Scientist: The target is a bacterial DUF2200 domain-containing protein: MDTVIYWFTGYDKEGLQAQLEKEVDIETFFAEAPQMHPNASKIKGVVCGVRVEEIADPLMQKIRWLDKLVDELAKGKAMEKVLRS

The starting nanobody, with residues numbered sequentially along the chain, is: QVQLVESGGGLVQPGGRLRLSCAASGFSLKYYVIQWYRQSPGTERELVAAIAMELGDTDYGDSVKGRFTISRDNAKTTVYLEMNSLKPEDTATYYCSARLLFRSYWGRGTQVTVSS

The two are predicted to dock like this:
Amino acid sequence: MDTVIYWFTGYDKEGLQAQLEKEVDIETFFAEAPQMHPNASKIKGVVCGVRVEEIADPLMQKIRWLDKLVDELAKGKAMEKVLRS
Amino acid sequence: QVQLVESGGGLVQPGGRLRLSCAASGFSLKYYVIQWYRQSPGTERELVAAIAMELGDTDYGDSVKGRFTISRDNAKTTVYLEMNSLKPEDTATYYCSARLLFRSYWGRGTQVTVSS
Repeated sequence: MDTVIYWFTGYDKEGLQAQLEKEVDIETFFAEAPQMHPNASKIKGVVCGVRVEEIADPLMQKIRWLDKLVDELAKGKAMEKVLRS
Repeated sequence: QVQLVESGGGLVQPGGRLRLSCAASGFSLKYYVIQWYRQSPGTERELVAAIAMELGDTDYGDSVKGRFTISRDNAKTTVYLEMNSLKPEDTATYYCSARLLFRSYWGRGTQVTVSS
């Protein structure tokens, strides 16, 4: 799971831990992300009944993009396929 | 802080109905997915239903699809689970959960018992 977060947001271990310890709100979490991955727009599919590529609100889309990746990993998808290339 | 309180559980006959409520306080639900889980003694927790609070999209476990309905009331910050055509197999403790990324909050659970 942490590998997915590092890929998606550009956080490293220390940066992610710092944001979690500060309990920053979700808007700040993504605004301060070092580098959102350029291939995030390749994330497609459904999670919790929501088709992620159809989400209009950019912040909600980032939330559900990450949820989708985590869901794929939990369902046994290989890491190299979860991390869009 | 965040609180989730379930209510509406009880004893009901097969074929009966119940409405469970999950009241959330202390945070905005805008970004959350609210989930109902259930667990019988000796089993693992089973996802029953989920609702994405921002869009109202829903999902259901196969064993309850067509019988249970999840809904929300954002003005009251409450999520409901309407349970129809109840079977003895639905007997369990039902838990409400709020999930946002890696944050997960849980209620204490409410007992549903379906018995003749």

Every structure and outcome here comes from computation, and none from an assay.

The first variant is Y31S/L100Q/L101K, in the binder's CDR1 and CDR3. The starting design has no reliable pose, so its contacts are unknown. Is this variant predicted to bind more strongly?

Colleague: No, it is predicted to bind more weakly, and its placement is also uncertain. Making three largely hydrophobic side chains polar may remove useful packing surface. The starting design remains the template, the best design so far, on which each variant is built.

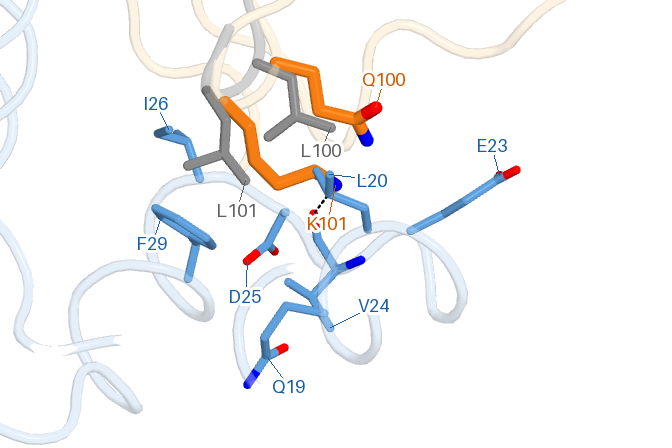
L100Q and L101K near target L20, E23 and I26, with the old binder overlaid on the new pose, old side chains gray, new ones orange and target residues blue. Each close-up shows one of several predicted models, with close polar atoms joined by dashes; some don't hold up in repeat predictions, and the text doesn't count them.

Scientist: Does R103H, in CDR3, represent a predicted improvement in binding?

Colleague: No, modelled binding is neither better nor worse. Histidine is shorter and mostly neutral, but neither design docks clearly enough to show what that changes.

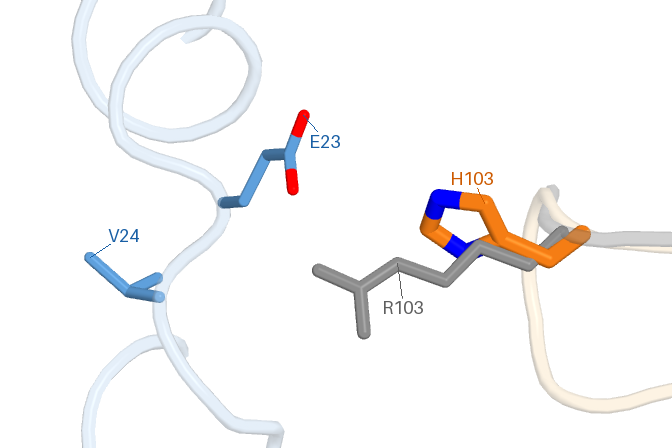
R103H beside target E23 and V24.

Scientist: Does Y31D/F102L/R103L gain or lose predicted affinity relative to the template?

Colleague: It loses predicted affinity. Removing two aromatic rings might be the cost, though there is no trustworthy pose to support that.

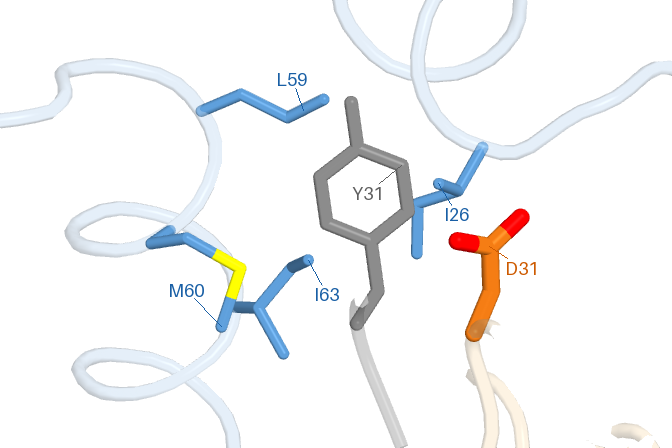
Y31D with target I26, L59, M60 and I63.

Scientist: Is L100R alone expected to bind more strongly?

Colleague: No, it is expected to bind more weakly, still without a settled pose. Both polar replacements of binder L100 appear in losing variants, which suggests a hydrophobic preference there.

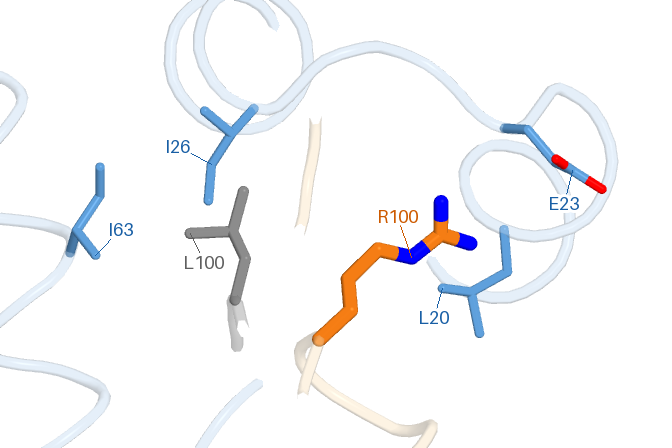
L100R near target L20, E23, I26 and I63.

Scientist: Does L55D/L101E/F102V, spanning CDR2 and CDR3, improve computed binding?

Colleague: No, it is a predicted regression. Two leucines become acids and a ring disappears, but without dependable contacts the cause stays open.

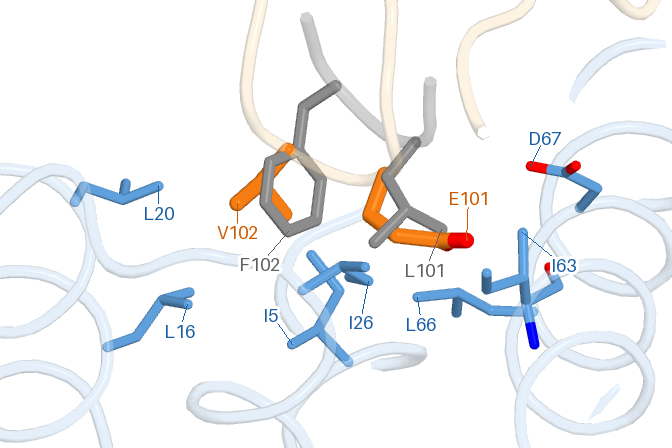
L101E and F102V among target I5, L20, I63, L66 and D67.

Scientist: V33I lengthens a CDR1 side chain whose contacts are unknown. Does predicted affinity rise or fall?

Colleague: It rises, and the modelled complex now has a well-defined pose. Binder I33 rests against target C48 and R64. The extra carbon probably improves the fit between the target's loop and the neighbouring helix. This variant becomes the template.

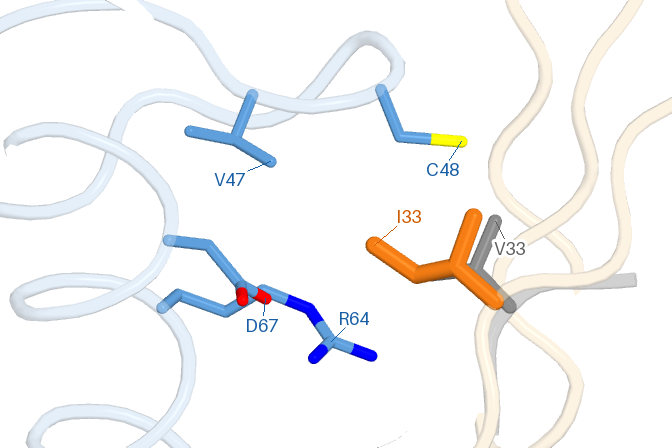
V33I beside target V47, C48, R64 and D67.

Scientist: In that template, binder Y31 lies against target I26, L59, M60 and I63 and hydrogen-bonds to target E27. Is Y31I predicted to bind more strongly?

Colleague: No, it is predicted to bind far more weakly, and the pose becomes uncertain again. Isoleucine is hydrophobic, but this patch seems to need more than that. Tyrosine offers both a broad ring to cover it and a hydroxyl for the glutamate.

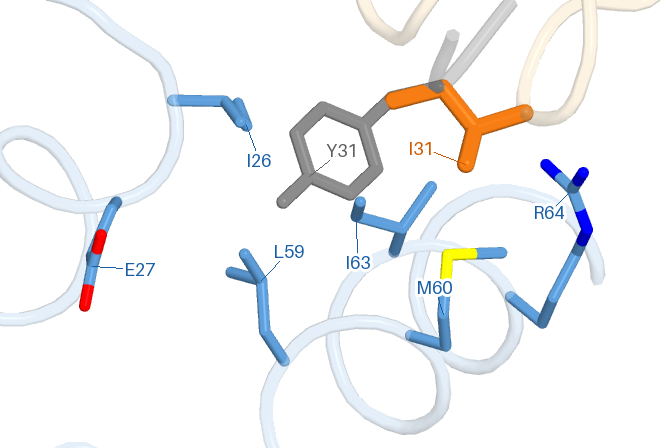
Y31I among target I26, E27, L59, M60 and I63.

Scientist: In CDR2, binder A52 only grazes target C48 and R64, and binder E54 has no consistent partner. Does A52H/E54D improve predicted binding?

Colleague: Yes, it is a large predicted improvement and the new template. Binder H52 hydrogen-bonds to the backbone of target V47 and C48 and to target R64, and it packs against all three and target V50. Binder D54 meets target M60.

Nearby, binder A50 reaches target C48 and binder L55 reaches target I55 and M60, while binder L100 and F102 lose target I63 and F29, respectively. Histidine's hydrogen bonds plausibly secure the target loop, but the two swaps come together, so neither gets sole credit.

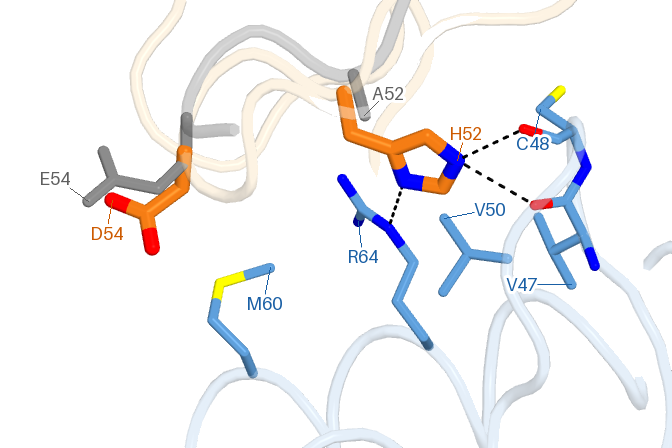
A52H and E54D with target V47, C48, V50, M60 and R64.

Scientist: Binder D59 sits against target C48 and G49, and binder F102 against target M1 and I5. Does D59L/F102V gain or lose computed affinity?

Colleague: Neither, so the template stays. Binder L59 keeps the same partners, suggesting that the charge there is dispensable. Binder V102 touches target M1 and V70. Binder L101 trades packing with target I26 and I63 for target D67, and binder A50 loses target C48. The gains and losses may roughly cancel.

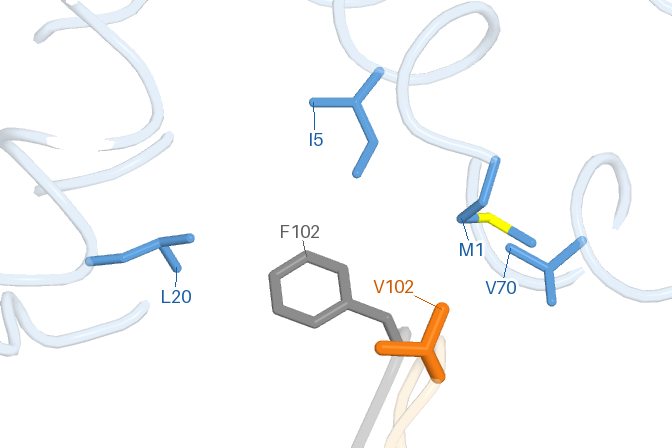
F102V near target M1, I5, L20 and V70.

Scientist: Binder D57 leans on target V50. Is D57H predicted to bind more strongly?

Colleague: No, it is predicted to bind more weakly. Binder H57 keeps target V50 and adds packing and a hydrogen bond at the backbone of target G49, yet binder L100 loses target I26. That loss in CDR3 might outweigh the local gain, but the contacts don't clearly explain the result.

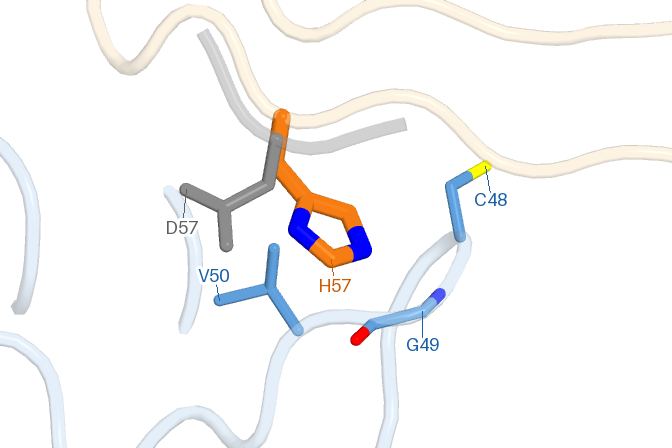
D57H beside target C48, G49 and V50.

Scientist: Next is L55K/D59N/R99L/F102D. Binder L55 touches target I55 and M60, binder D59 target C48 and G49, and binder F102 target M1 and I5. Binder R99 forms a salt bridge with target D71. Is this a predicted improvement?

Colleague: No, it is a large predicted regression, with no reliable pose. Charges land on two hydrophobic patches, where shedding water would be costly, and the salt bridge is removed. Any of these could contribute.

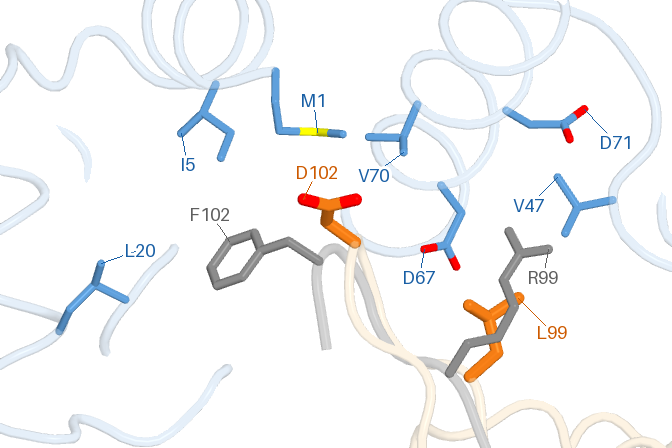
R99L and F102D with target M1, I5, D67 and D71.

Scientist: Binder I33, A50 and D59 all touch target C48, with the first also on target R64 and the last on target G49. Binder L101 contacts target I26, I63 and L66, and its backbone bonds to target D67. Does I33E/A50M/D59W/L101Y gain or lose predicted affinity?

Colleague: It loses a great deal of predicted affinity and cannot be placed with confidence. An acid replaces a hydrophobic contact while three other side chains grow, so both charge burial and crowding are plausible causes.

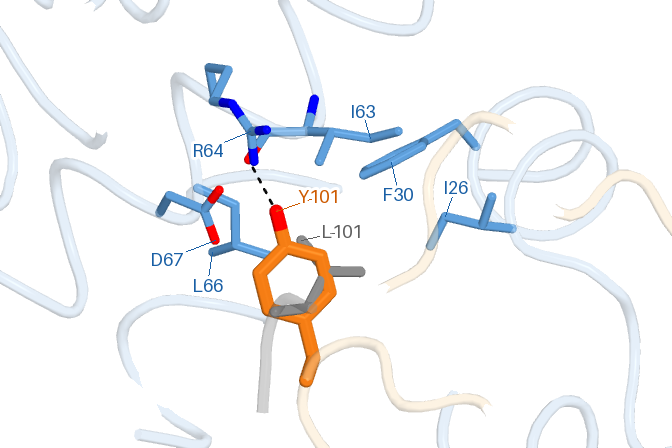
L101Y among target I26, F30, I63, L66 and D67.

Scientist: A50G/H52A/D57H/L101G alters binder A50 on target C48, binder H52 with its bonds to the target loop and R64, binder D57 on target V50, and binder L101 on target I26, I63 and L66. Is it predicted to bind more strongly?

Colleague: Yes, it is predicted to bind more strongly, and it becomes the template. Binder G50 and A52 only skim the target, while binder H57 rests on target V50 and binder G101 keeps the backbone bond to target D67.

Binder D54 gains a salt bridge with target R64, binder R99 bonds to the backbone of target D67, and binder F102 regains target F29. Binder L55 loses target I55 and M60, and binder D59 loses target G49. Smaller side chains may let the loops settle differently. D57H loses on its own, so either its effect depends on context or the other swaps outweigh it.

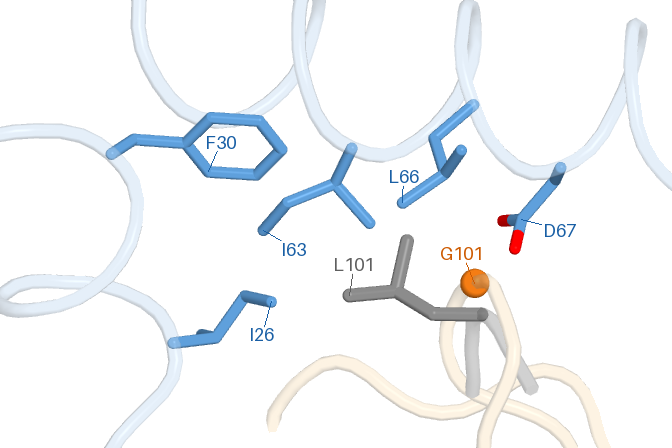
L101G with target I26, F30, I63, L66 and D67.

Scientist: Binder I51 and A52 both brush target C48, and the alanine also brushes target R64. Does I51L/A52N improve modelled binding?

Colleague: No, modelled binding is neither better nor worse, and the template stands. Binder L51 stays marginal. Binder N52 packs against target C48 and hydrogen-bonds to its backbone and to target R64, and binder L55 gains target V50, I55 and M60. However, binder D54 loses its salt bridge, so the two polar side chains may compete for the same target arginine.

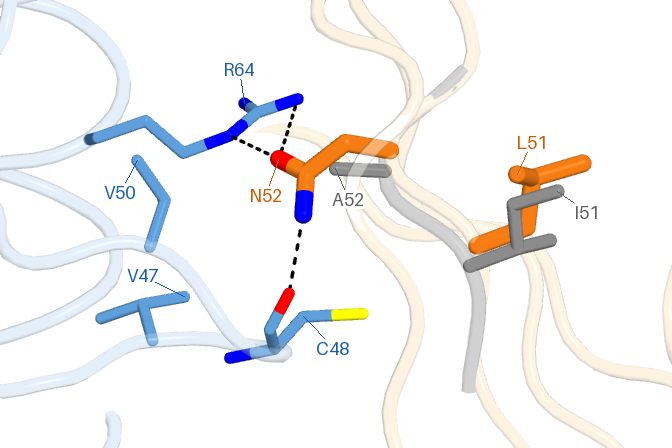
I51L and A52N near target V47, C48, V50 and R64.

Scientist: I51L/R99A changes that same marginal isoleucine along with binder R99, which pairs with target D71 and bonds to the backbone of target D67. Does predicted affinity go up or down?

Colleague: Neither, and the swaps are not kept. Binder A99 makes no lasting contact, binder L51 still grazes target C48, and binder A52 now packs against that cysteine. The salt bridge seems to contribute little, perhaps because water competes well for both charges.

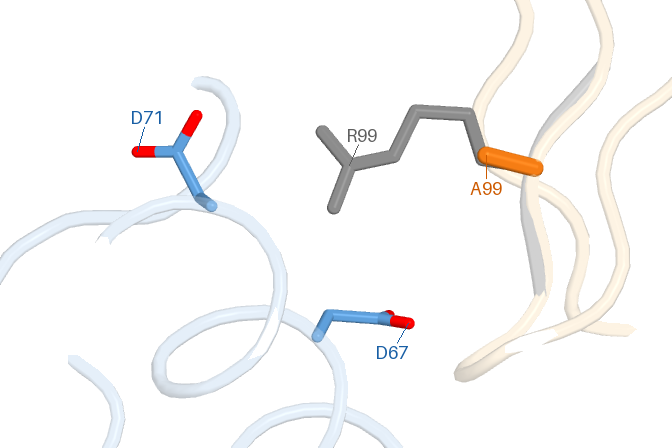
R99A beside target D67 and D71.

Scientist: Binder Y31 now covers target I26, E27, M60 and I63, bonding to that glutamate and, through its backbone, to target R64. Binder I33 meets target C48, R64 and D67, binder G50 skims target C48, and binder F102 nestles among target M1, I5, L20, F29 and L66. Is Y31F/I33D/G50L/F102Y expected to bind more strongly?

Colleague: No, it is expected to bind far more weakly, with no dependable pose. The variant removes a bonding hydroxyl, adds one in a hydrophobic pocket, puts an acid at a packing site and adds bulk by the target loop. Their shares of the loss cannot be separated.

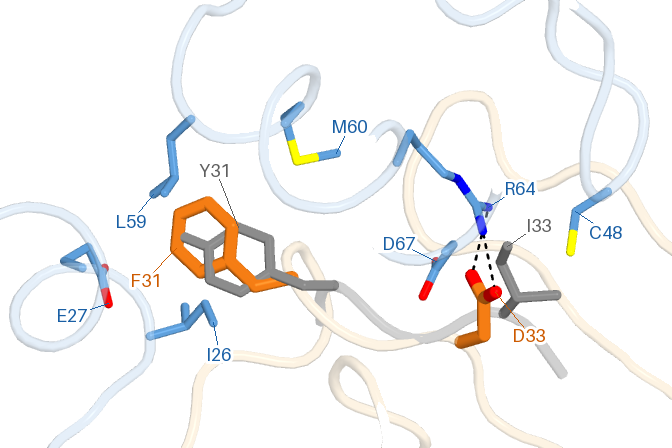
Y31F and I33D with target I26, E27, C48, R64 and D67.

Scientist: Y32F/I33L/A52G/R99D changes binder Y32 and A52, both lightly touching target R64, plus binder I33 on target C48, R64 and D67, and binder R99 on target D67 and D71. Does it improve predicted binding?

Colleague: No, it is a large predicted regression. Binder F32, L33 and G52 keep their predecessors' partners, but binder D99 sits close to target D67, acid against acid. Repulsion is a likely contributor, since a variant with neutral alanine there is tolerated, although no swap is isolated.

Elsewhere, binder F27 gains target D25, binder F102 trades target M1 for I26, and binder R103 moves its bond from the backbone of target V24 to that of L20.

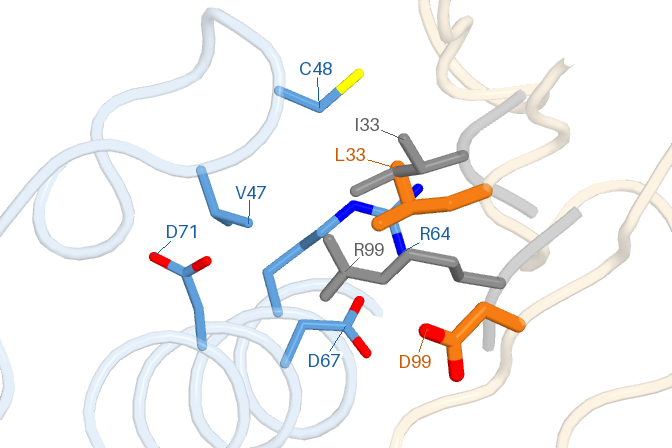
I33L and R99D near target C48, R64, D67 and D71.

Scientist: Binder K30 has no regular partner, binder R99 holds target D67 and D71, and binder R103 bonds to the backbone of target V24. Does K30Y/R99K/R103L gain or lose predicted affinity?

Colleague: It gains predicted affinity and becomes the template. Binder Y30 just reaches target M60, binder K99 and L103 make no persistent contacts, and binder H57 adds target G49. With polar bonds lost and little gained, the contacts don't explain the improvement.

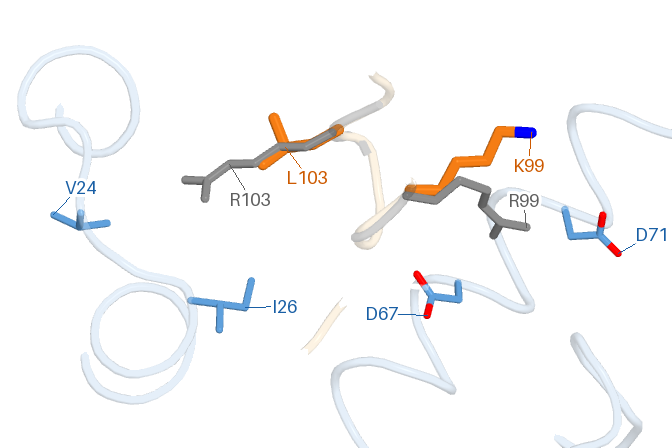
R99K and R103L with target V24, I26, D67 and D71.

Scientist: Binder A52 grazes target C48, V50 and R64, binder H57 lies on target G49 and V50, and the backbone of binder G101 bonds to target D67. Is A52P/H57N/G101L predicted to bind more strongly?

Colleague: No, it is predicted to bind far more weakly, and the binder shifts position. Binder P52 has no steady partner. Binder N57 touches target G49 and makes a backbone-to-backbone bond with target C48, while binder L101 packs against target I26, F30, I63 and L66 without the bond to target D67.

Binder Y31 gains a bond to target D57 but loses target I26 and its backbone bond to target R64, and binder I33 loses target C48. The leucine's bulk or the proline's rigidity may displace these CDR1 anchors.

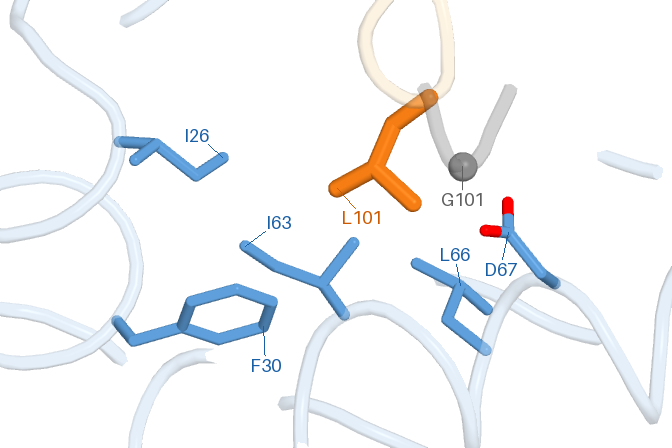
G101L among target I26, F30, I63, L66 and D67.

Scientist: Which design is best overall?

Colleague: The current template, which carries K30Y/V33I/A50G/E54D/D57H/R99K/L101G/R103L. It has a confidently modelled interface and is predicted to bind far better than the start. Its sequence is: QVQLVESGGGLVQPGGRLRLSCAASGFSLYYYIIQWYRQSPGTERELVAGIAMDLGHTDYGDSVKGRFTISRDNAKTTVYLEMNSLKPEDTATYYCSAKLGFLSYWGRGTQVTVSS

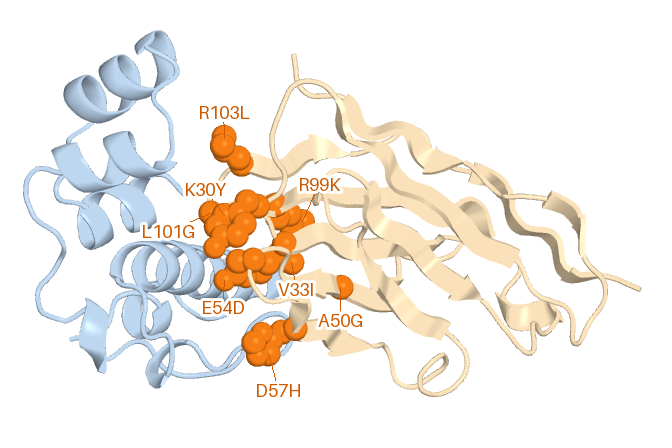
The whole final complex, with the target pale blue, the binder pale orange and side chains that differ from the start as orange spheres.

Scientist: What does this target want from a binder?

Colleague: The predictions favor hydrophobic anchors supported by a few polar bonds. In CDR1, they favor tyrosine at binder position 31, covering target I26, L59, M60 and I63 and bonding to target E27 and R64. Isoleucine at binder position 33 fits against target V47, C48, R64 and D67. Single swaps support both choices.

In CDR3, they favor binder L100 on target I26 and I63, with binder F102 among target M1, I5, L20, F29 and L66, although a variant with valine there is comparable on an earlier template. Between them, binder G101 offers its backbone to target D67. In CDR2, acidic binder D54 pairs with target R64, binder H57 and D59 lie along the target's C48 to V50 loop, and binder positions 50 and 52 end up small. Most of these choices come from combined swaps and are less certain, and position 52 also accepts histidine or asparagine in some settings.

The predictions argue against replacing binder Y31, putting charges at binder positions 33, 100 or 102, and placing an acid at binder position 99 near target D67. They also give no reason to pursue extra contacts that come at the expense of the anchors.